# Designing a nanobody against a VRR-NUC domain, one mutation at a time

Target, a VRR-NUC domain-containing protein from Pseudomonadota: MMTVEKDIEKYLIKRAKEIGALVRKCQWVGHNHCPDRILMLPHMTLWVEVKAPKQKPRAGQQREHERMRQHGQWVTVVASRADVDCLIAKLNDSES

Starting nanobody: EVQLVESGGGLVQAGGSLRLSCVASGITISGRNMAWYRQPPGNERDWVATIYNKLTQYADSVKGRFTVSRDNAKNTLYLQMNSLEPEDTATYYCWDGNDNIWGQGTLVTVSS

Predicted starting complex, target first:
């Protein structure tokens, strides 16, 4: 049986691929708290942490995410299929 | 040739507001990964805010006080800075993350 977190992750992968992203699972070697997935688009790379509903990144993850943002990385958290839809819409919506 | 030109910096009292502008030429900023950085006097350049399409991201030190936006018709990136504090004193730089292009910066000084 798929956990709620795994269901959200599978949905993220599906929706990201639909907008042309290359999606990979990520892990640091020698460090903790790597975000779950990287989404690669032609003009942007995004790191995504997947959580079950109402959960947020642990303190160690939050510190790593902020460090990554300080180095120019996009790091976001999704905790529902709705969060995934919102993220995908924002990624696809050029403000012409 | 590509240029990013910042403006809107100046001297402001703590608690005040400023709006910075970054006008781009030679590129179209729509659909680009654009950001603001700042360099406090005698310190390293720190990330402030990033925008890609409708997605935005902020450094913890500025969340709730600063807003990044852009006007694609004017090819201009903005940084609205509210509730300014002396520690916000820095030279603010506009950055095009796709081609790694920097502006020359605009100085913001926040006095107490």
């Amino acid at each position: 049986m798929m956990t709620v977190e795994k269901d959200i992750e599978k949905y993220l992968i599906k929706r990201a691929k639909e907008i042309g992203a290359l999606v990979r699972k990520c892990q640091w070697v020698g460090h903790n708290h790597c975000p779950d997935r990287i989404l690669m688009l032609p003009h942007m790379t995004l790191w995504v942490e997947v959580k079950a509903p109402k959960q947020k990144p642990r303190a160690g993850q939050q510190r790593e995410h902020e460090r990554m943002r300080q180095h120019g990385q996009w790091v976001t958290v999704v905790a529902s299929r709705a969060d995934v839809d919102c993220l995908i819409a924002k990624l696809n919506d050029s403000e012409s | 040739e590509v240029q990013l030109v910042e403006s809107g910096g100046g001297l402001v009292q703590a608690g005040g507001s400023l709006r910075l502008s970054c006008v781009a030429s030679g590129i179209t900023i729509s659909g680009r990964n654009m950001a603001w950085y700042r360099q406090p006097p005698g310190n390293e350049r720190d990330w402030v805010a990033t925008i890609y399409n409708k997605l935005t991201q902020y450094a913890d030190s500025v969340k709730g006080r600063f807003t990044v936006s852009r006007d694609n018709a004017k090819n201009t990136l903005y940084l609205q800075m509210n509730s300014l504090e002396p520690e916000d004193t820095a030279t603010y730089y506009c950055w095009d993350g796709n081609d790694n292009i920097w502006g020359q910066g605009t100085l913001v000084t926040v006095s107490s």

Both chains are numbered sequentially from the first residue shown, so the nanobody's numbers follow no antibody scheme.

## The site

VRR-NUC domains belong to a family of nuclease-like folds, and the chain shown here may be one domain of a longer protein. The nanobody sits over a patch with a varied surface. W74 offers a broad aromatic face, with H43 and M44 nearby. E66, R69 and Q70 line one helix. L87, K90 and L91 belong to another, which runs out into a tail carrying D93, S94, E95 and S96. The patch therefore mixes greasy surface, both charges and exposed backbone.

Everything below is computed: the structures are modelled, and each verdict on binding is a model's judgment of the interface, not a laboratory result. Each step changes the current lead, and a mutation is carried forward only if it is predicted to improve on that lead.

## Three loops around W74

I'd be thankful to know whether L55I gains or loses affinity relative to the starting design. It is predicted to lose affinity, so the start remains the current lead. L55 is in the nanobody's second loop (CDR2), where it packs against the target's W74, L87 and K90. The model finds no reliable position for I55, which leaves no new contacts to compare. Both side chains are greasy and equal in size, so the difference in shape probably matters here.

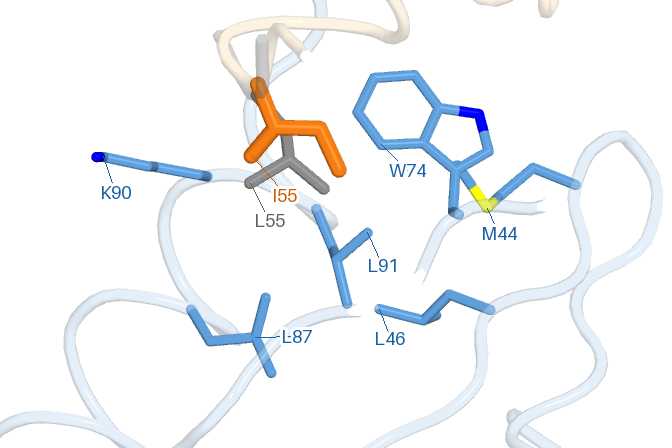
Close-up of L55I, with the old side chain in gray, the new one in orange and the target's M44, L46, W74, L87, K90 and L91 in blue. In every panel, a dashed line is a polar contact in that particular model; a bond that most other predictions lack is treated as absent in the text.

Is the binder improved by S30R? It appears so: predicted binding is better, and R30 joins the current lead. Position 30 is in the first loop (CDR1), near the target's tail. S30 only grazes E95, and R30 does little more, lightly touching S94 and E95. Elsewhere, K54 stops packing on E95 and N72 loses a hydrogen bond to that residue's backbone. The listed contacts don't account for the gain, but a positive charge near acidic E95 is a plausible reason.

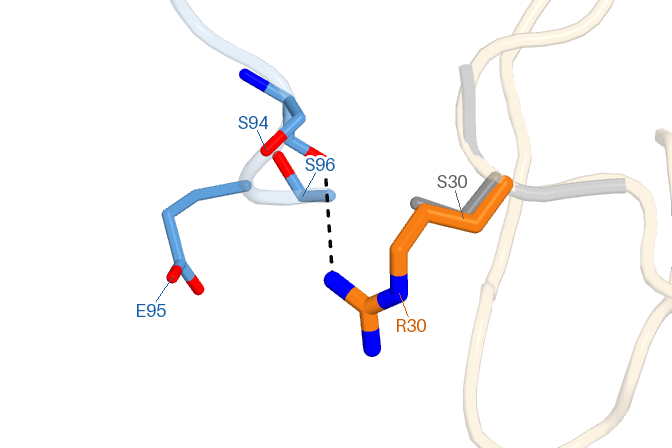
Close-up of S30R beside the target's S94, E95 and S96.

Is N98A something I'd regret ordering, binding-wise? Probably, since the prediction is worse binding, and the current lead stays. N98 is in the third loop (CDR3), where its side chain hydrogen-bonds to the backbone of the target's H43. A98 has no steady contact with the target, and N53 also stops packing on S94. Alanine's side chain cannot form a hydrogen bond, which may explain the loss.

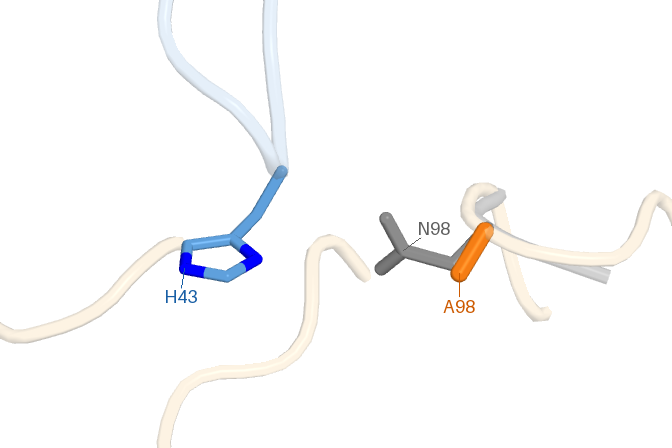
Close-up of N98A beside the target's H43.

Would N33F gain or lose affinity against the current lead? It loses, and by a large margin in the prediction, so N33 stays. This CDR1 residue hydrogen-bonds to the target's W74. F33 has no reliable modelled position, so its contacts can't be read. Phenylalanine is bulkier and its side chain can't replace that hydrogen bond, a likely reason for the drop.

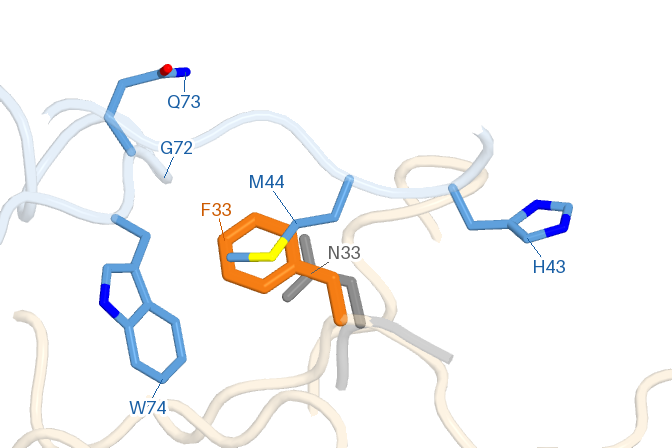
Close-up of N33F beside the target's H43, M44, G72, Q73 and W74.

## The second loop, from the tail to R69

Do N53R and K54L together improve the binder? It appears so: the pair is predicted to bind better, and both mutations enter the current lead. These CDR2 neighbors face the target's K90, L91 and tail. N53 hydrogen-bonds to the backbone of L91 and packs on D93 and S94, whereas R53 hydrogen-bonds to the backbone of D93 and packs there. K54 forms a salt bridge with D93. L54 gives that up but keeps its backbone hydrogen bond with K90 and its packing on K90 and D93, while adding S96.

Around them, R30 now packs on E95, G31 forms a backbone hydrogen bond with S96, and N72 regains its bond to E95's backbone. N98 loses its bond to H43. One possible reason for the gain is that arginine's positive charge suits the acidic tail, but the step can't divide the credit between the two mutations.

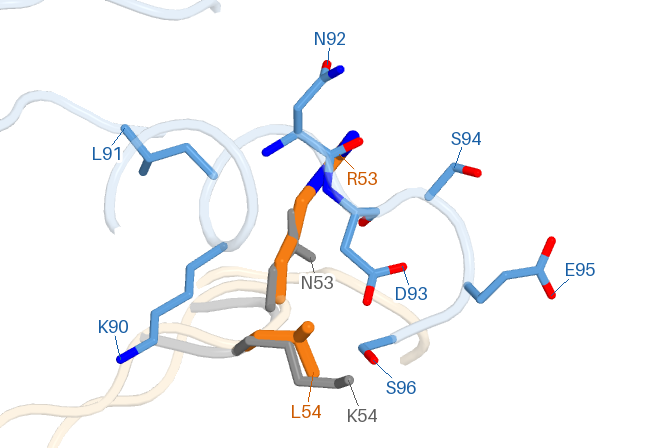
Close-up of N53R and K54L beside the target's K90, L91, N92, D93, S94, E95 and S96.

Would I regret ordering Q57S? Probably: predicted binding gets far worse, and Q57 stays in the current lead. At the far end of CDR2, Q57 hydrogen-bonds to the target's R69 and to the backbone of Q73 and V75, and it packs on R69 and W74. S57 keeps only the packing on W74. R30 also stops packing on E95, and D60 on E66. Serine is polar too, but it is probably too short to do glutamine's work.

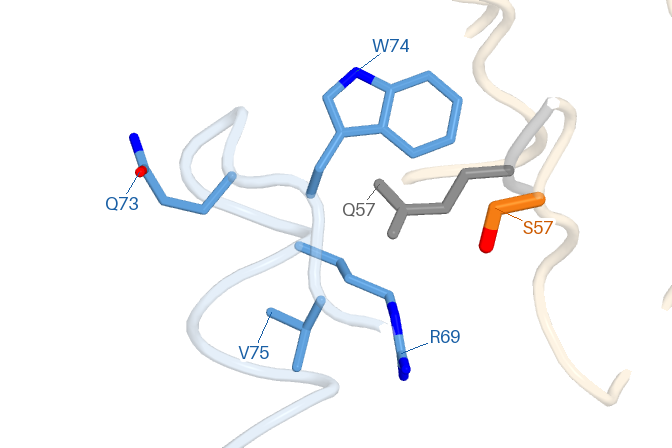
Close-up of Q57S beside the target's R69, Q73, W74 and V75.

## Charges facing the tail

Does R30I gain or lose affinity relative to the current lead? It is predicted to lose a great deal, so R30 stays. R30 packs on the target's E95 and hydrogen-bonds to its backbone, while I30 packs on S96 instead. N98 regains its bond to H43's backbone, but D60 no longer packs on E66 and R70 loses a hydrogen bond to S96's backbone. Isoleucine has no charge to offer E95, which fits the earlier gain from arginine.

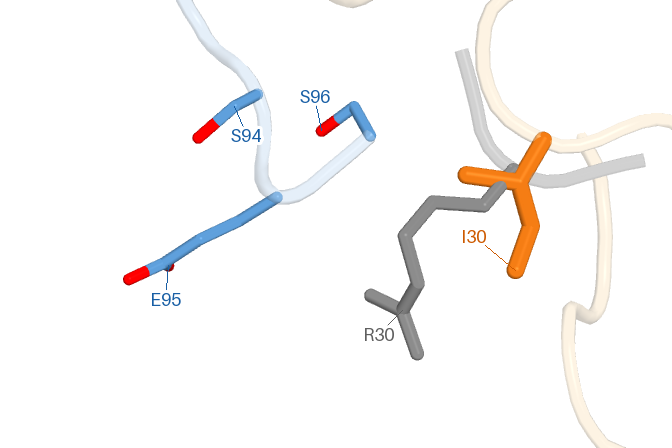
Close-up of R30I beside the target's S94, E95 and S96.

Is the binder improved by R53E? It appears not; binding is predicted to be far worse, and the current lead is unchanged. R53 packs on the target's D93 and hydrogen-bonds to its backbone. E53 still packs on D93 but loses the bond. The S96 contacts of G31, L54 and R70 go as well, though N98 recovers its bond to H43. Glutamate puts a negative charge beside the negative D93, so repulsion is a likely cause.

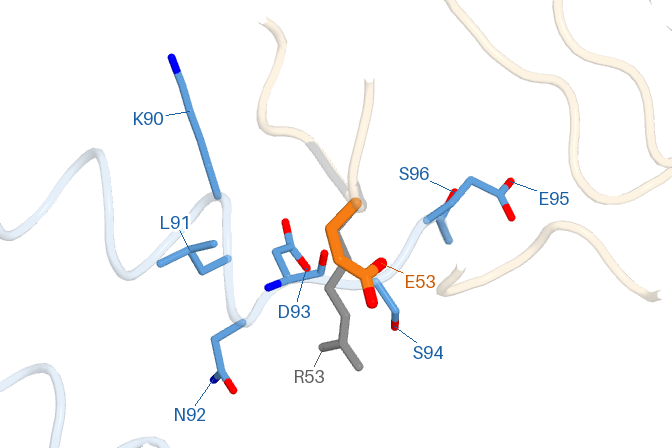
Close-up of R53E beside the target's K90, L91, N92, D93, S94, E95 and S96.

## Beneath W74

Are G31S and T50I, made together, a pair I'd regret ordering? Probably, because predicted binding falls sharply, and neither is kept. In CDR1, G31 shares a backbone hydrogen bond with the target's S96, which S31 loses, merely grazing H43 instead. In CDR2, I50 still packs on W74, as T50 does.

The surroundings rearrange: Y37 reaches the backbone of G72, and W47 packs on E66 and bonds to Q70 through its own backbone. D60 moves away from E66, and L54 from S96. A side chain at position 31 may disturb the loop's backbone, but the step doesn't show which mutation does the harm.

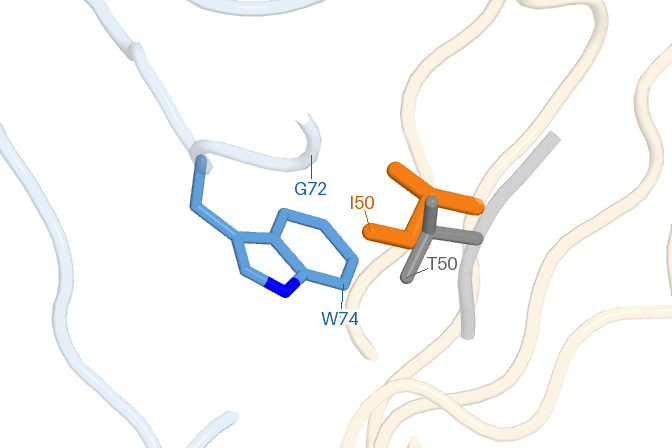
Close-up of T50I beside the target's G72 and W74.

Would N33E gain or lose affinity against the current lead? It gains, according to the prediction, and E33 is carried forward. Like N33, E33 hydrogen-bonds to the target's W74. Nearby, R53 switches its bond from the backbone of D93 to that of L91, G31 loses its backbone bond with S96, and L55 stops packing on L87. Glutamate keeps a polar group available to W74, which phenylalanine could not. Why it should beat asparagine is not clear from the contacts.

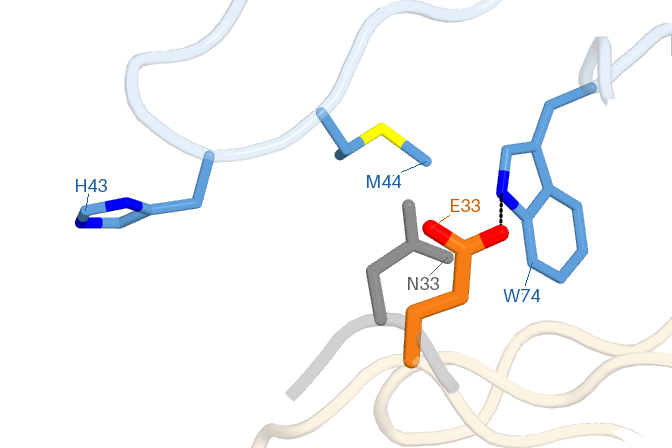
Close-up of N33E beside the target's H43, M44 and W74.

Do E33D and L55I together improve the binder? It appears not; the pair is predicted to bind far worse, and the current lead stands. E33 hydrogen-bonds to the target's W74, while L55 packs on W74 and K90. The model places neither D33 nor I55 reliably, so the new contacts are unknown. L55I was already predicted to hurt when made alone on an earlier lead. Aspartate is shorter than glutamate and may reach W74 less well, but its share of the loss isn't isolated.

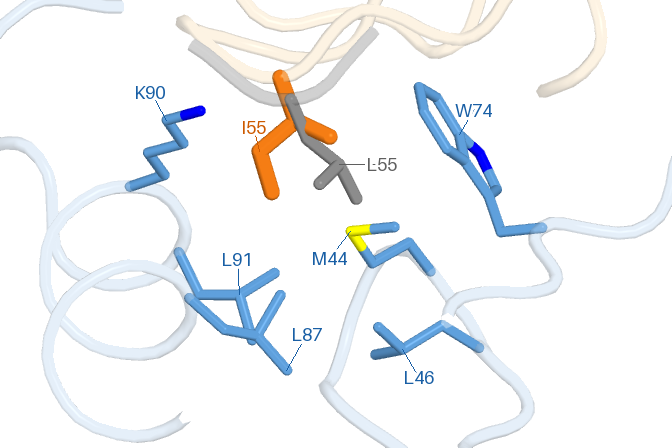
Close-up of L55I beside the target's M44, L46, W74, L87, K90 and L91.

## The loop's edge and the Q73–V75 backbone

Is T28A something to regret ordering, binding-wise? Not really: predicted binding is about the same, and the current lead keeps T28. This residue lies near the start of CDR1, and neither T28 nor A28 makes steady contact with the target. With no contact to lose, a neutral result is unsurprising.

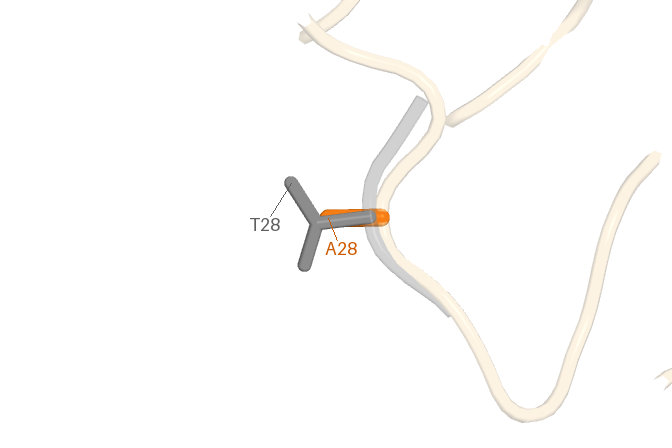
Close-up of T28A, with no target residue close enough to be drawn.

Does Q57V gain or lose affinity relative to the current lead? It is predicted to lose heavily, so Q57 stays. Its side chain still hydrogen-bonds to the backbone of the target's Q73 and V75 and packs on R69 and W74. V57 has no reliable modelled position. Valine's side chain can't hydrogen-bond, and here that probably matters more than its ability to pack.

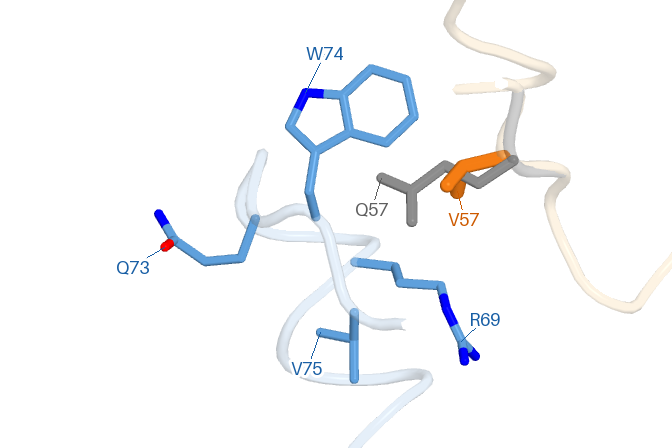
Close-up of Q57V, with the variant laid onto the earlier design's pose, beside the target's R69, Q73, W74 and V75.

## From M44 to the tail

Do Y52I and R53W together improve the binder? It appears not; predicted binding is worse, and both original residues stay. In CDR2, I52 packs on the target's M44 and W74, just as Y52 does. R53's hydrogen bond to the backbone of L91 disappears, while W53 packs broadly over H43, M44, L91 and D93.

Other anchors slip: R30 loses its bond to E95's backbone, E33 its bond to W74, and L54 its packing on S96. Tryptophan adds surface but lacks arginine's positive charge, which may count against it near the acidic tail. The two mutations' effects can't be separated.

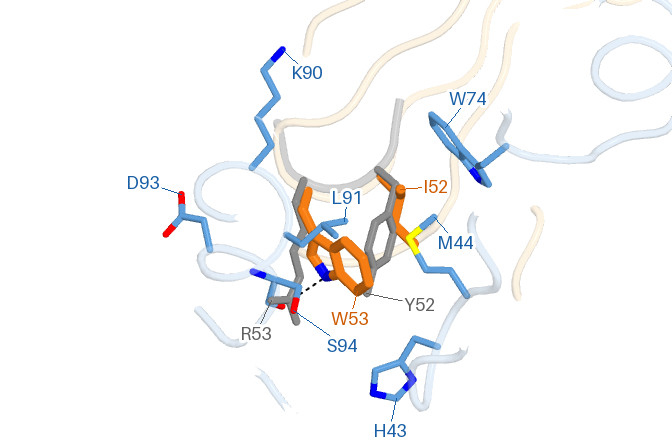
Close-up of Y52I and R53W beside the target's H43, M44, W74, K90, L91, D93 and S94.

Is L54W one I'd regret ordering? Probably, as the prediction is worse binding, and L54 remains. L54 packs on the target's K90, D93 and S96. W54 keeps K90 and D93, swaps S96 for E95, and gains a hydrogen bond to D93. Yet R30 loses its bond to E95's backbone and E33 its bond to W74. Tryptophan's bulk may push these neighbors out of place, costing more than its own contacts return.

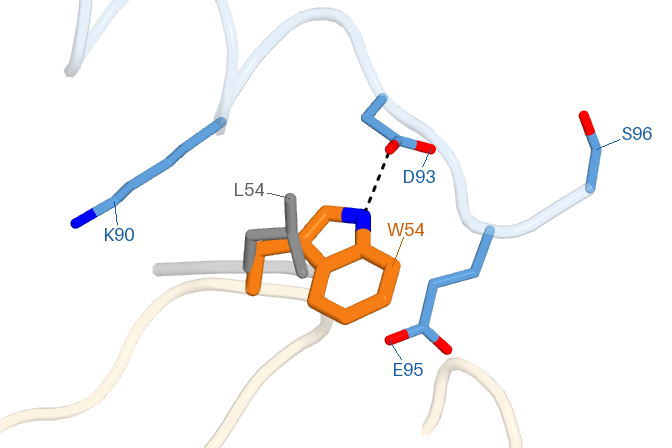
Close-up of L54W beside the target's K90, D93, E95 and S96.

Would G97K gain or lose affinity against the current lead? It gains in the prediction, and K97 is carried forward. The position is in CDR3, next to N98, and neither G97 nor K97 makes steady contact with the target. The one recorded gain is elsewhere, where E33 now packs on W74. The contacts don't explain how lysine would bring this about, so the benefit is best treated as an unexplained prediction.

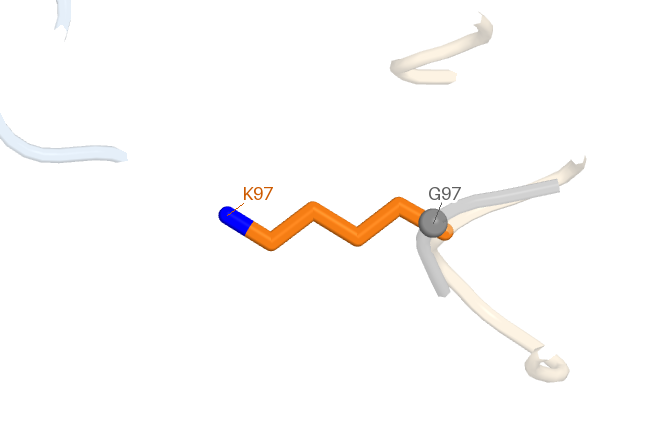
Close-up of G97K, with no target residue close enough to be drawn.

Does L54E improve the binder? It appears not; binding is predicted to be worse, and L54 stays in the current lead. L54 shares a backbone hydrogen bond with the target's K90 and packs on K90, D93 and S96. E54 loses the backbone bond and the S96 contact. R53 gains packing on L91, but R30 loses its bond to E95's backbone. Glutamate sits close to D93, and two like charges there probably repel.

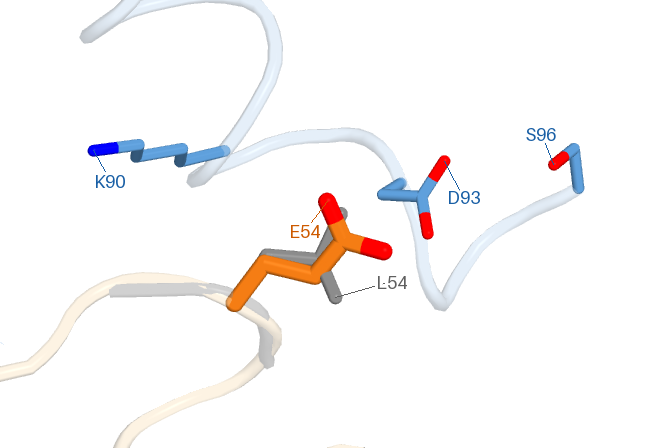
Close-up of L54E beside the target's K90, D93 and S96.

## Back to the aromatic patch

Are Y52H and A59S a pair to regret ordering? Probably: predicted binding is worse, and neither is kept. Y52 packs on the target's M44, W74 and L91, and H52 loses L91. At the end of CDR2, S59 grazes E66 and Q70 just as A59 does.

R53 gains packing on H43 and L55 on M44, but R53 loses its bond to L91's backbone and L54 its backbone bond with K90. Histidine is smaller and more polar than tyrosine, so it may cover this greasy patch less well, though A59S can't be ruled out as a contributor.

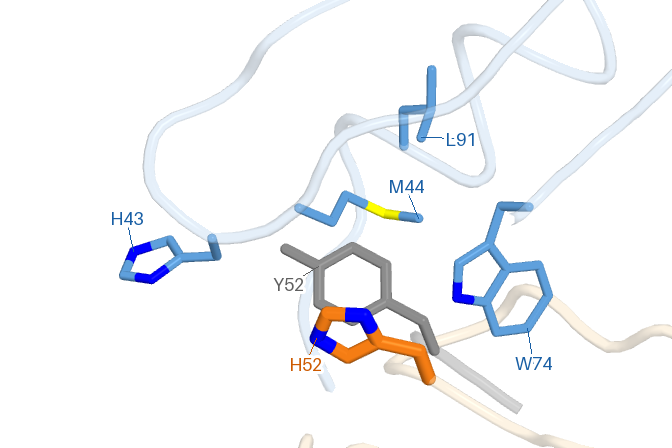
Close-up of Y52H beside the target's H43, M44, W74 and L91.

Would L55A gain or lose affinity relative to the current lead? It is predicted to lose a great deal, so L55 stays. L55 packs on the target's W74, L87 and K90, and A55 no longer reaches L87. The whole binding pose shifts. Y37 and W47 pick up hydrogen bonds around R69, Q70 and G72, while R30 stops packing on E95, E33 loses its bond to W74, and L54 leaves S96. Alanine is probably too small to fill leucine's place.

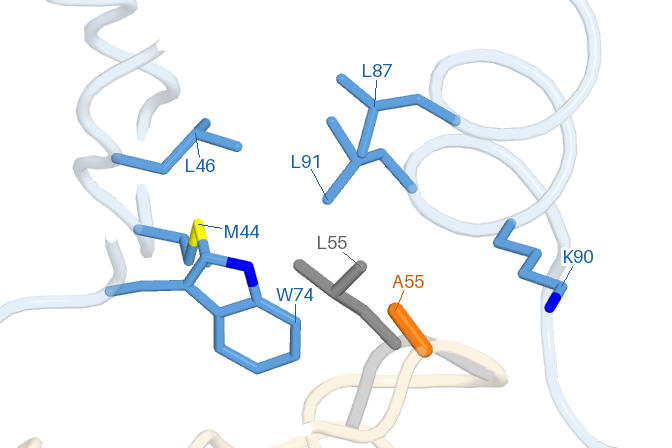
Close-up of L55A beside the target's M44, L46, W74, L87, K90 and L91.

## The design that comes out ahead

The overall best is the lead carrying S30R, N33E, N53R, K54L and G97K. Its predicted binding is far better than the start's.

Final nanobody: EVQLVESGGGLVQAGGSLRLSCVASGITIRGREMAWYRQPPGNERDWVATIYRLLTQYADSVKGRFTVSRDNAKNTLYLQMNSLEPEDTATYYCWDKNDNIWGQGTLVTVSS

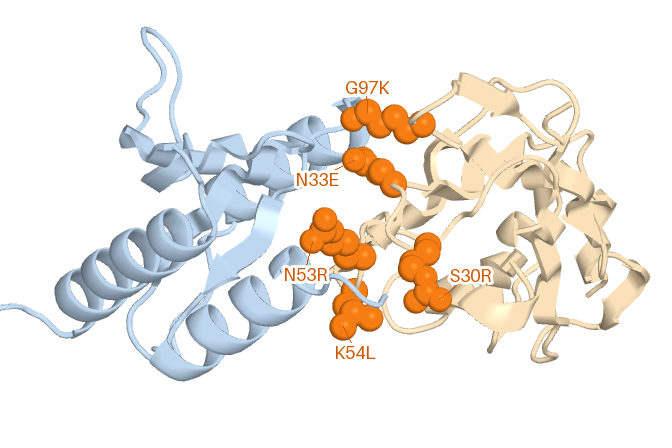
The whole final complex, with the target in pale blue, the binder in pale orange and the side chains that differ from the start as orange spheres.

## What this target wants from a binder

The predictions favor a second loop that settles closely over W74 and the neighboring helix. Position 55 needs leucine: isoleucine and alanine both fare worse, so similar greasiness is not enough. Position 57 needs a side chain that is both long and polar, able to reach the backbone of Q73 and V75. Serine and valine each fall far short. Tyrosine is the best residue seen at position 52, although both alternatives were tried alongside other mutations.

Near the acidic tail, the predictions favor positive charge. Arginine at position 30 beats both serine and isoleucine. At position 53, arginine is clearly preferred to glutamate, while its advantages over asparagine and tryptophan come from paired mutations. Between them, position 54 favors leucine over tryptophan or glutamate, and its advantage over lysine is likewise seen only in a pair.

Position 33 favors glutamate, which can hydrogen-bond to W74. Asparagine is weaker in the predictions and phenylalanine much weaker, while aspartate was tested only together with L55I. In the third loop, N98 helped the starting framework of contacts, but its bond to H43 is absent from later, better leads, so its present value is uncertain. Lysine at position 97 is favored without a clear contact to explain it.

The main things to avoid are negative charge beside D93, bulk that displaces neighboring anchors, and short or greasy replacements for Q57. G31 and T50 are best left alone together until each is tested separately. T28 appears free to vary, at least to alanine.